Designing a nanobody against an Lcl C-terminal domain-containing protein

The target is a bacterial Lcl C-terminal domain-containing protein, possibly just one domain of it: MRSSVLSTLLLSLLVPVTADAGCITPDGDGFVLQGDEATSREHGLTWKRCAIGMQWDAGAGACSGAARDLGLNEAIEYAARQGDGWRVPTGQELETLILDTCEGPKIDSVAFPDIAATDFGDGALFWTSSEAMPDMFYFFDFTNGFFDMHSQGFHLSVLLVKDSARR

The starting binder is a nanobody (VHH) of 120 residues: QLQLQESGPGLVKPSETLSLTCTVSGGSMSSRSFFDGWIRQPPGKGLEWIGHILYSGRASYNPSLENRVTISVDTSKNQFSLKLSSVTAADTAVYYCARSVVWDPAGFHRGQGTLVTVSS

A model of the two together, with the target as the first chain:
Amino acid sequence: MRSSVLSTLLLSLLVPVTADAGCITPDGDGFVLQGDEATSREHGLTWKRCAIGMQWDAGAGACSGAARDLGLNEAIEYAARQGDGWRVPTGQELETLILDTCEGPKIDSVAFPDIAATDFGDGALFWTSSEAMPDMFYFFDFTNGFFDMHSQGFHLSVLLVKDSARR
Amino acid sequence: QLQLQESGPGLVKPSETLSLTCTVSGGSMSSRSFFDGWIRQPPGKGLEWIGHILYSGRASYNPSLENRVTISVDTSKNQFSLKLSSVTAADTAVYYCARSVVWDPAGFHRGQGTLVTVSS
């Protein structure tokens, strides 16, 4: 039970930067999608499209299985074992995925089709490697696009990232 | 340069409310790029997170304390506060106010701390 984190989110954190009143319908256009990877066109980052524990299903064009929530240290060790530069994202890196969508999770659901935005009060909560306080690290909640912090031993989902190949 | 300074009584009687204020200088009180909060260190023990708040007034508290703790912000005075009700000797600790500047690797800042003793 996440009693201390319930509703800690700040609605004002996602203030629109322009006079534009419109939300965004995801179209995947910010990414080059190649199998289980999404490469940002604007940022030099390549992402796994599936959270740790899920597997890309090329036939379905989506992830299968269920996310495997991990403590942060376990997630870092898991990423290191994947090699090829995969890592747990920093908060700034994960923040680049936040999208002010009209419906559903605050992420591009064309690029990331299996991020949960449940009706049960549980968000799609994702670790960052960015430390906020001793033993407390930032995470994002894609249900609302806000971040908060939790102890590193708490189990959350992870999207892996790496630097894109040099251009 | 950002500075945080705790103030408040150093001695509190059991069953009363511990009340501390943190005065912030050299930084903003109304930015969405930080969390302000309180941590404490009981004698001979490690740091314990009490709770934090963003400038909009949304707070998160340590579950072990959440029914006794309130953190508030007064942006007009550049202050935020801690109230911890129904204290016992177990609440004796050095109390620190703190700020986490979002995404900054050197973004954790705390005051020098103030000892609060709960004694009958």

The site centres on the target's strand residues Y138, F140 and F146 to M149, with a loop around A132 to M136 and a helical stretch carrying G91, Q92 and E95. Numbering runs sequentially along each chain and follows no antibody scheme.

At the start, the binder's CDR3 lays V102 and W103 against target Y138 and F147, and S100 and F108 against the loop. F35 of CDR1 rests on the strands, H52 and S60 of CDR2 hydrogen-bond to target D148, and framework W49 meets target M136. Each round mutates the best design so far. All structures and outcomes here are predictions from a model, and none has been checked by experiment.

Round 1 makes W103Y in CDR3, and predicted affinity falls. The tryptophan spans target G91, Q92, S130, Y138, F140 and F147 and hydrogen-bonds to E95, whereas tyrosine reaches only E95 and F147. The binder shifts, bringing its R32 against target F146, but this apparently cannot make up for the lost coverage.

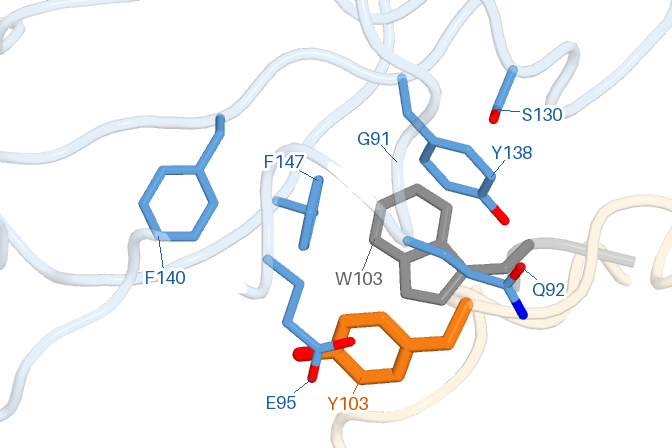
W103Y, with the old side chain in gray, the new one in orange, and target residues including E95, Y138 and F147 in blue. Only one of the repeated predictions is pictured each time, with dashes for its possible hydrogen bonds; the text goes by what most predictions agree on, which may be fewer bonds.

Round 2 tries R58T in CDR2, which scores about level with the start. Neither arginine nor threonine has a lasting contact with the target here, which may be why removing the charge matters little, although the binder moves. The mutation is not kept.

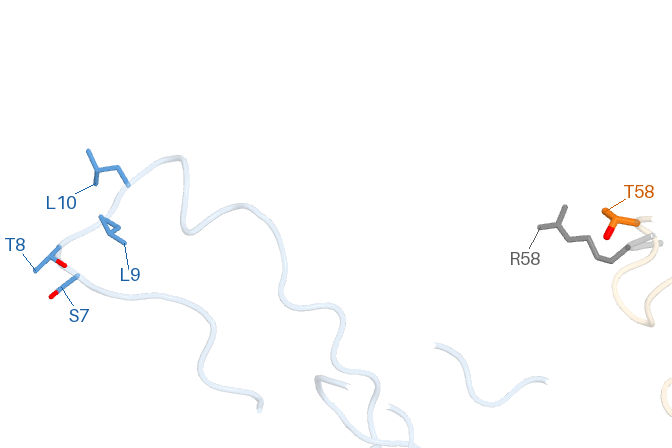
R58T, shown with target S7, T8, L9 and L10.

Round 3 pairs S56I in CDR2 with S100K in CDR3, and predicted affinity is essentially unchanged. Position 56 gains a contact with target F146, while the lysine stays against A132 without serine's hydrogen bond to its backbone. In the shifted pose, binder R32 bonds to the backbone of target G145, and W103 loses its bond to target E95. Gains and losses may cancel, and the starting design stays.

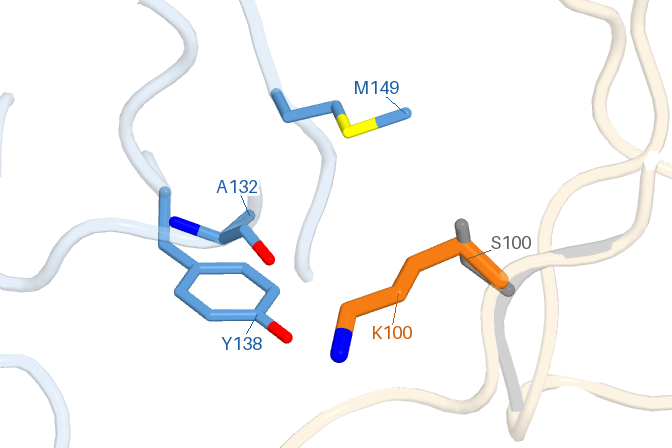
S100K near target A132, Y138 and M149, with the old binder laid onto the new pose.

Round 4 combines S100R and F108Y, both in CDR3, and the modelled interaction gets much weaker. Arginine keeps the backbone bond to target A132 and also reaches M133 and Y138, while tyrosine lies on M133 and P134 as phenylalanine does. The pose shifts, but the contacts do not explain so large a drop, and neither mutation can be blamed alone.

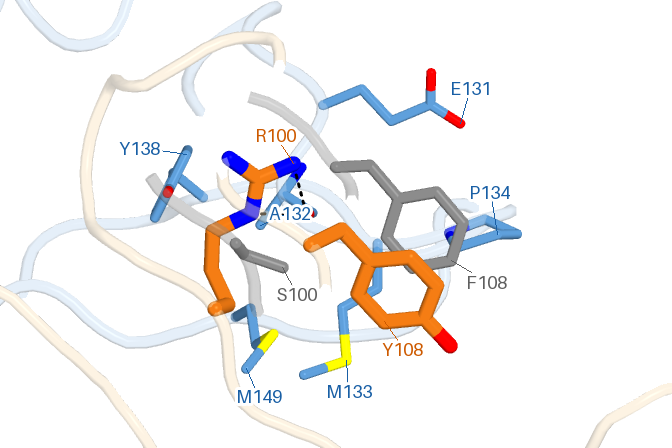
S100R and F108Y, with target residues including A132, M133, P134 and Y138.

Round 5 brings H52M and Y55Q into CDR2, and the pair is computed to be about neutral. Methionine gives up histidine's hydrogen bond to target D148, keeps M149 and adds M133, so nonpolar contact may be compensating for a polar one. Position 55 has no persistent partner before or after. Neither mutation is carried forward.

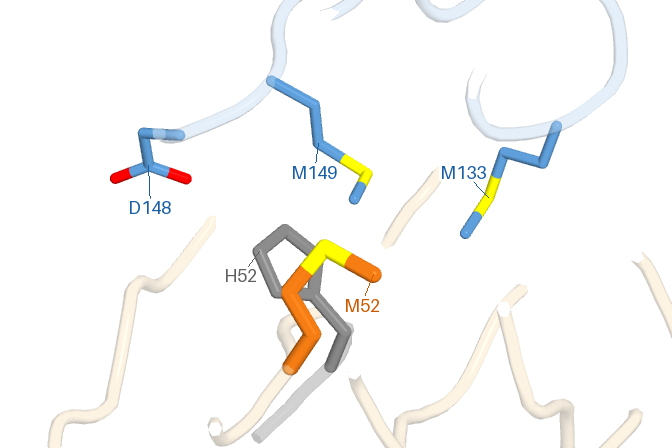
H52M beside target M133, D148 and M149.

Round 6 makes H52N together with W103Y, and the variant scores far below the start. It cannot be placed reliably on the target, so its contacts are unknown. W103Y is already unfavorable alone, and shortening the residue that bonds to target D148 may add to the cost.

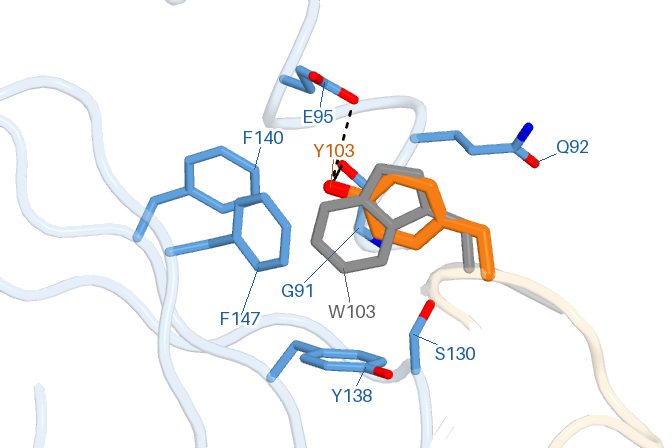
W103Y, with target residues including Q92, E95, Y138 and F147.

Round 7 tries Y55H in CDR2, and predicted affinity rises. Neither ring holds a steady contact with the target, so the effect is probably indirect. The binder settles differently: its S33 meets target F147, and W103 gains target T128 while losing Q92, S130 and the hydrogen bond to E95. These exchanges do not clearly account for the gain. The Y55H variant becomes the best design so far.

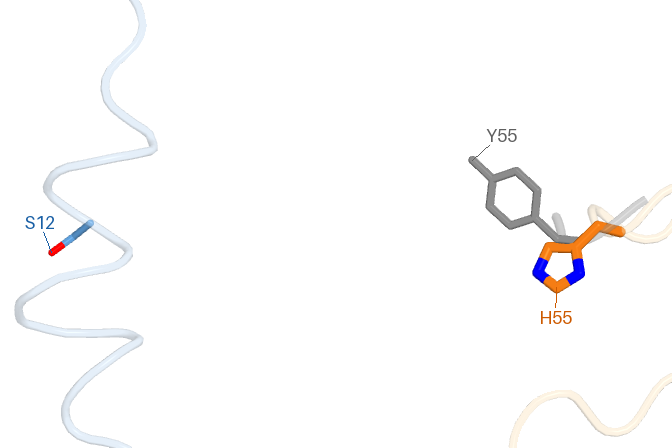
Y55H, shown with target S12.

Round 8 adds W103L and F108Y in CDR3, and the modelled interaction stays about as strong. Leucine retains target G91, E95 and F147 and gives up T128 and Y138, but it touches Q92 and bonds to it through its own backbone. Y108 adds target A132 to M133 and P134. An aromatic ring at 103 thus seems dispensable, at least alongside Y108. The pair is not kept.

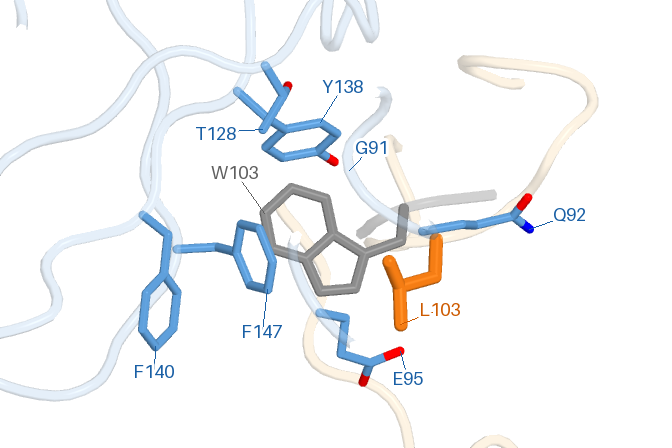
W103L among target residues including G91, Q92, E95 and F147.

Round 9 pairs S33I in CDR1 with H52N in CDR2, and predicted affinity falls sharply. Isoleucine loses the contact that serine makes with target F147. Asparagine still bonds to D148 and touches M149, but no longer reaches M133, which histidine does in the best design so far. Either loss could contribute, and this round cannot separate them.

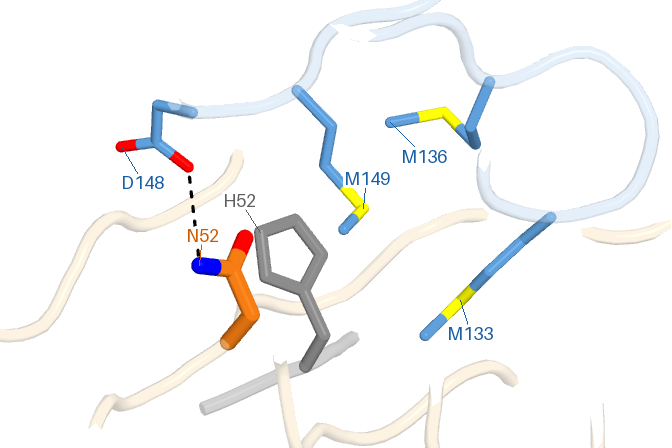
H52N with target M133, M136, D148 and M149.

Round 10 makes R58Y in CDR2 and A98K in CDR3, a pair computed to be strongly unfavorable. Beforehand, R58 leans on target F146 and A98 only grazes M133. The variant has no dependable pose to compare. A long, charged lysine may fit poorly where a methyl group sits near methionine, but that is conjecture, and R58Y may share the cost.

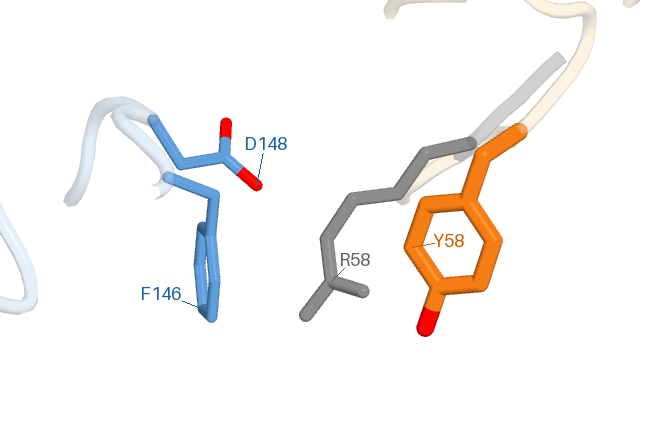
R58Y near target F146 and D148, with the variant laid onto the earlier design's pose.

Round 11 tries F35Y in CDR1, and the modelled interaction gets much weaker. The ring still lies against target Y138, D148 and M149, but a hydrogen bond to the backbone of F147 replaces its nonpolar contact with that residue. Binder S33 and V102 lose F147 as well. The added hydroxyl plausibly disturbs the fit around this target ring, a reminder that a new hydrogen bond need not be a net gain.

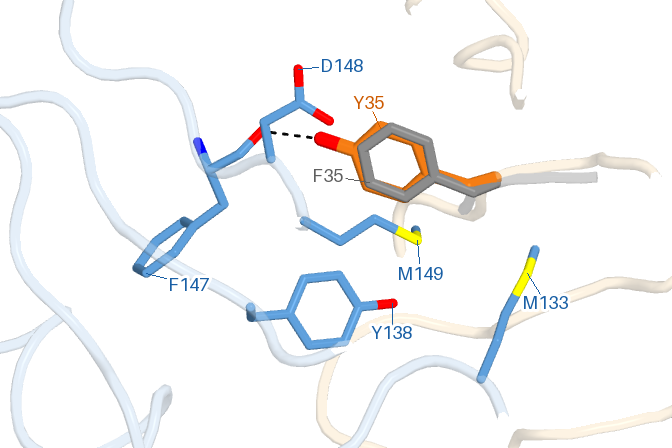
F35Y among target M133, Y138, F147, D148 and M149.

Round 12 combines F35I in CDR1 with A106D in CDR3, and the variant scores above the best design so far. Isoleucine keeps target F147 and M149 while letting go of Y138 and D148. Position 106 has no stable target contact as either alanine or aspartate. A compact hydrophobic residue may suit position 35, or the aspartate may act indirectly, but neither is tested alone. Both are carried forward with Y55H.

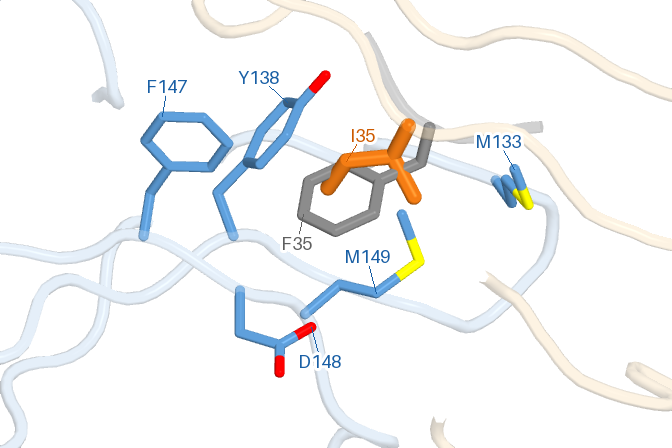
F35I among target M133, Y138, F147, D148 and M149.

Round 13 makes S33Y in CDR1, and predicted affinity falls. Serine sits against target F147, whereas the much larger tyrosine only brushes it, and binder I35 leaves F147 and picks up D148. Taken with the S33I pair of round 9, this suggests that position 33 prefers a small side chain.

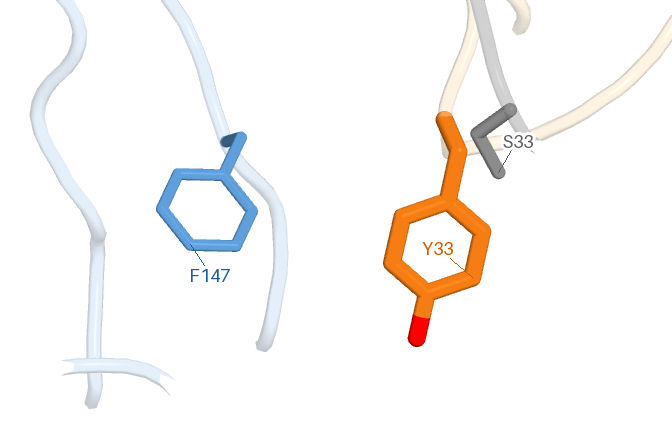
S33Y beside target F147.

Round 14 tries V101N in CDR3, with no appreciable change in predicted affinity. This position hydrogen-bonds to target Y138 through its backbone, which asparagine does too, and that probably explains the tolerance. Nearby contacts rearrange, with binder I35 trading target F147 for Y138 and D148. Valine stays.

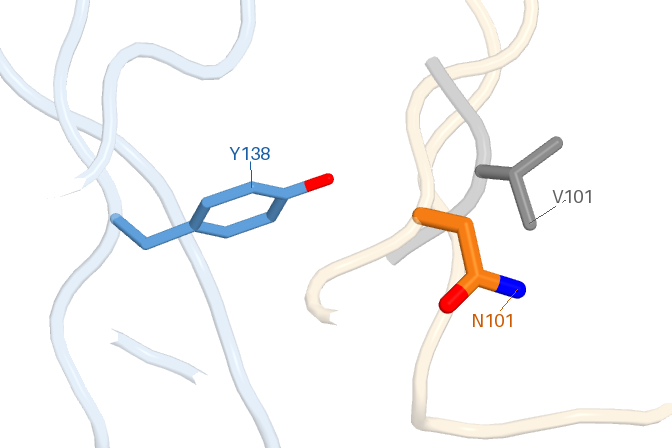
V101N beside target Y138.

Round 15 makes I35V, which scores about the same as the best design so far. Valine is one carbon smaller yet still reaches target F147 and M149, so either branched side chain seems sufficient. The backbone bond from binder V101 to target Y138 disappears at no evident cost. Isoleucine is retained.

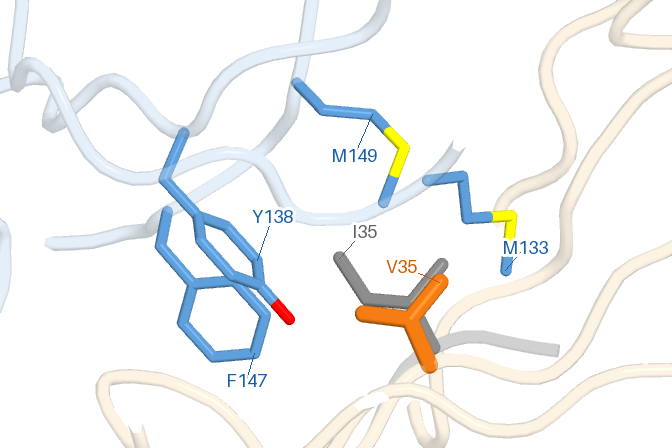
I35V with target M133, Y138, F147 and M149.

Round 16 pairs S33Y with D36S in CDR1, and the result is computed to be unfavorable. This time tyrosine does rest on target F147, and position 36 only skims M133 before and after. The contacts offer little explanation, but the outcome matches that of S33Y alone, so D36S appears to provide no rescue.

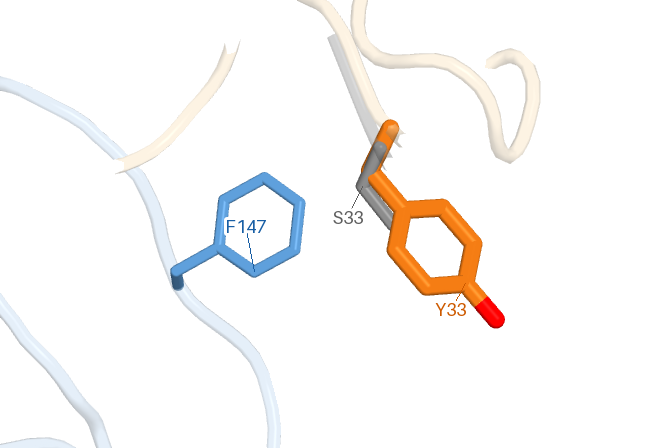
S33Y, shown with target F147.

Round 17 tries V102A in CDR3, and predicted affinity falls steeply. Alanine still touches target Y138 and F147, but its single methyl group offers those rings much less surface, which is the likely cause. Elsewhere, despite some new contacts, binder S33, R58 and S100 lose target F147, F146 and M133, respectively.

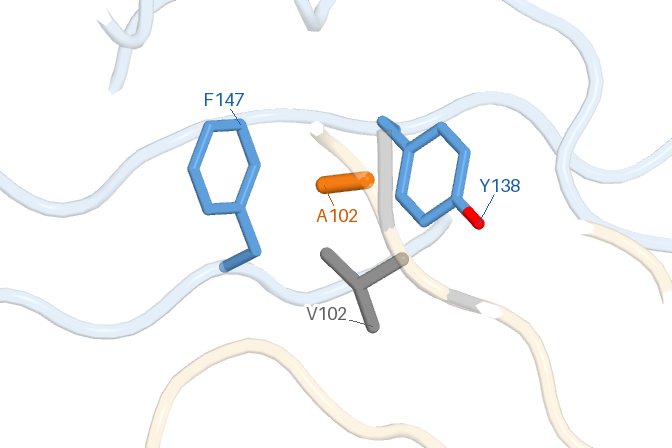
V102A with target Y138 and F147.

The best design overall is that of round 12, carrying F35I, Y55H and A106D. It scores far above the start, and its interface is predicted with confidence. Its sequence is: QLQLQESGPGLVKPSETLSLTCTVSGGSMSSRSFIDGWIRQPPGKGLEWIGHILHSGRASYNPSLENRVTISVDTSKNQFSLKLSSVTAADTAVYYCARSVVWDPDGFHRGQGTLVTVSS

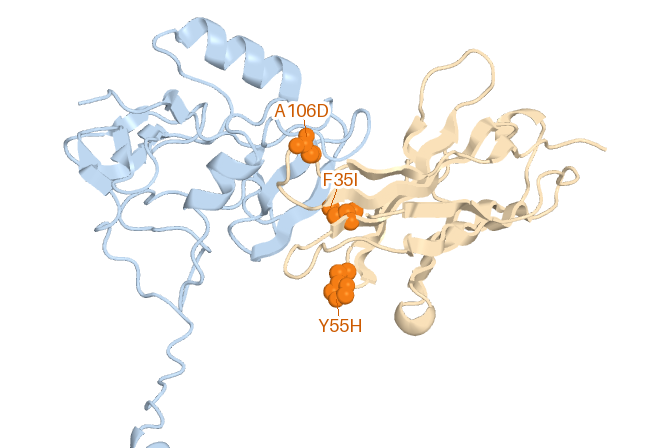
The whole final complex, with the target in pale blue, the binder in pale orange, and the side chains of F35I, Y55H and A106D as orange spheres.

For this target, the predictions favor close hydrophobic cover of Y138, F147 and M149. Binder V102 and W103 carry much of it. Position 102 needs more bulk than alanine, and 103 does well with a tryptophan that bridges the target's aromatic rings and its helix. Tyrosine is unfavorable there, although leucine is tolerated alongside F108Y. In CDR1, the favored residues are a small serine at 33 and a nonpolar side chain at 35, with isoleucine and valine scoring alike.

Around that centre, binder H52 hydrogen-bonds to target D148, and S100 to Y138 and the backbone of A132. Binder F108 and the framework residues I39, L47 and W49 cover the target loop at M133, P134 and M136. Histidine is favored over tyrosine at binder position 55 without a steady contact of its own, so residues outside the interface deserve attention too.

The predictions argue against tyrosine at binder positions 33, 35 or 103 and against trimming 102 to alanine. They also advise caution with H52N, S33I, R58Y, A98K and S100R, each of which appears only in pairs that score far lower. Above all, they favor preserving the nonpolar fit around target F147 over adding a hydrogen bond at its expense.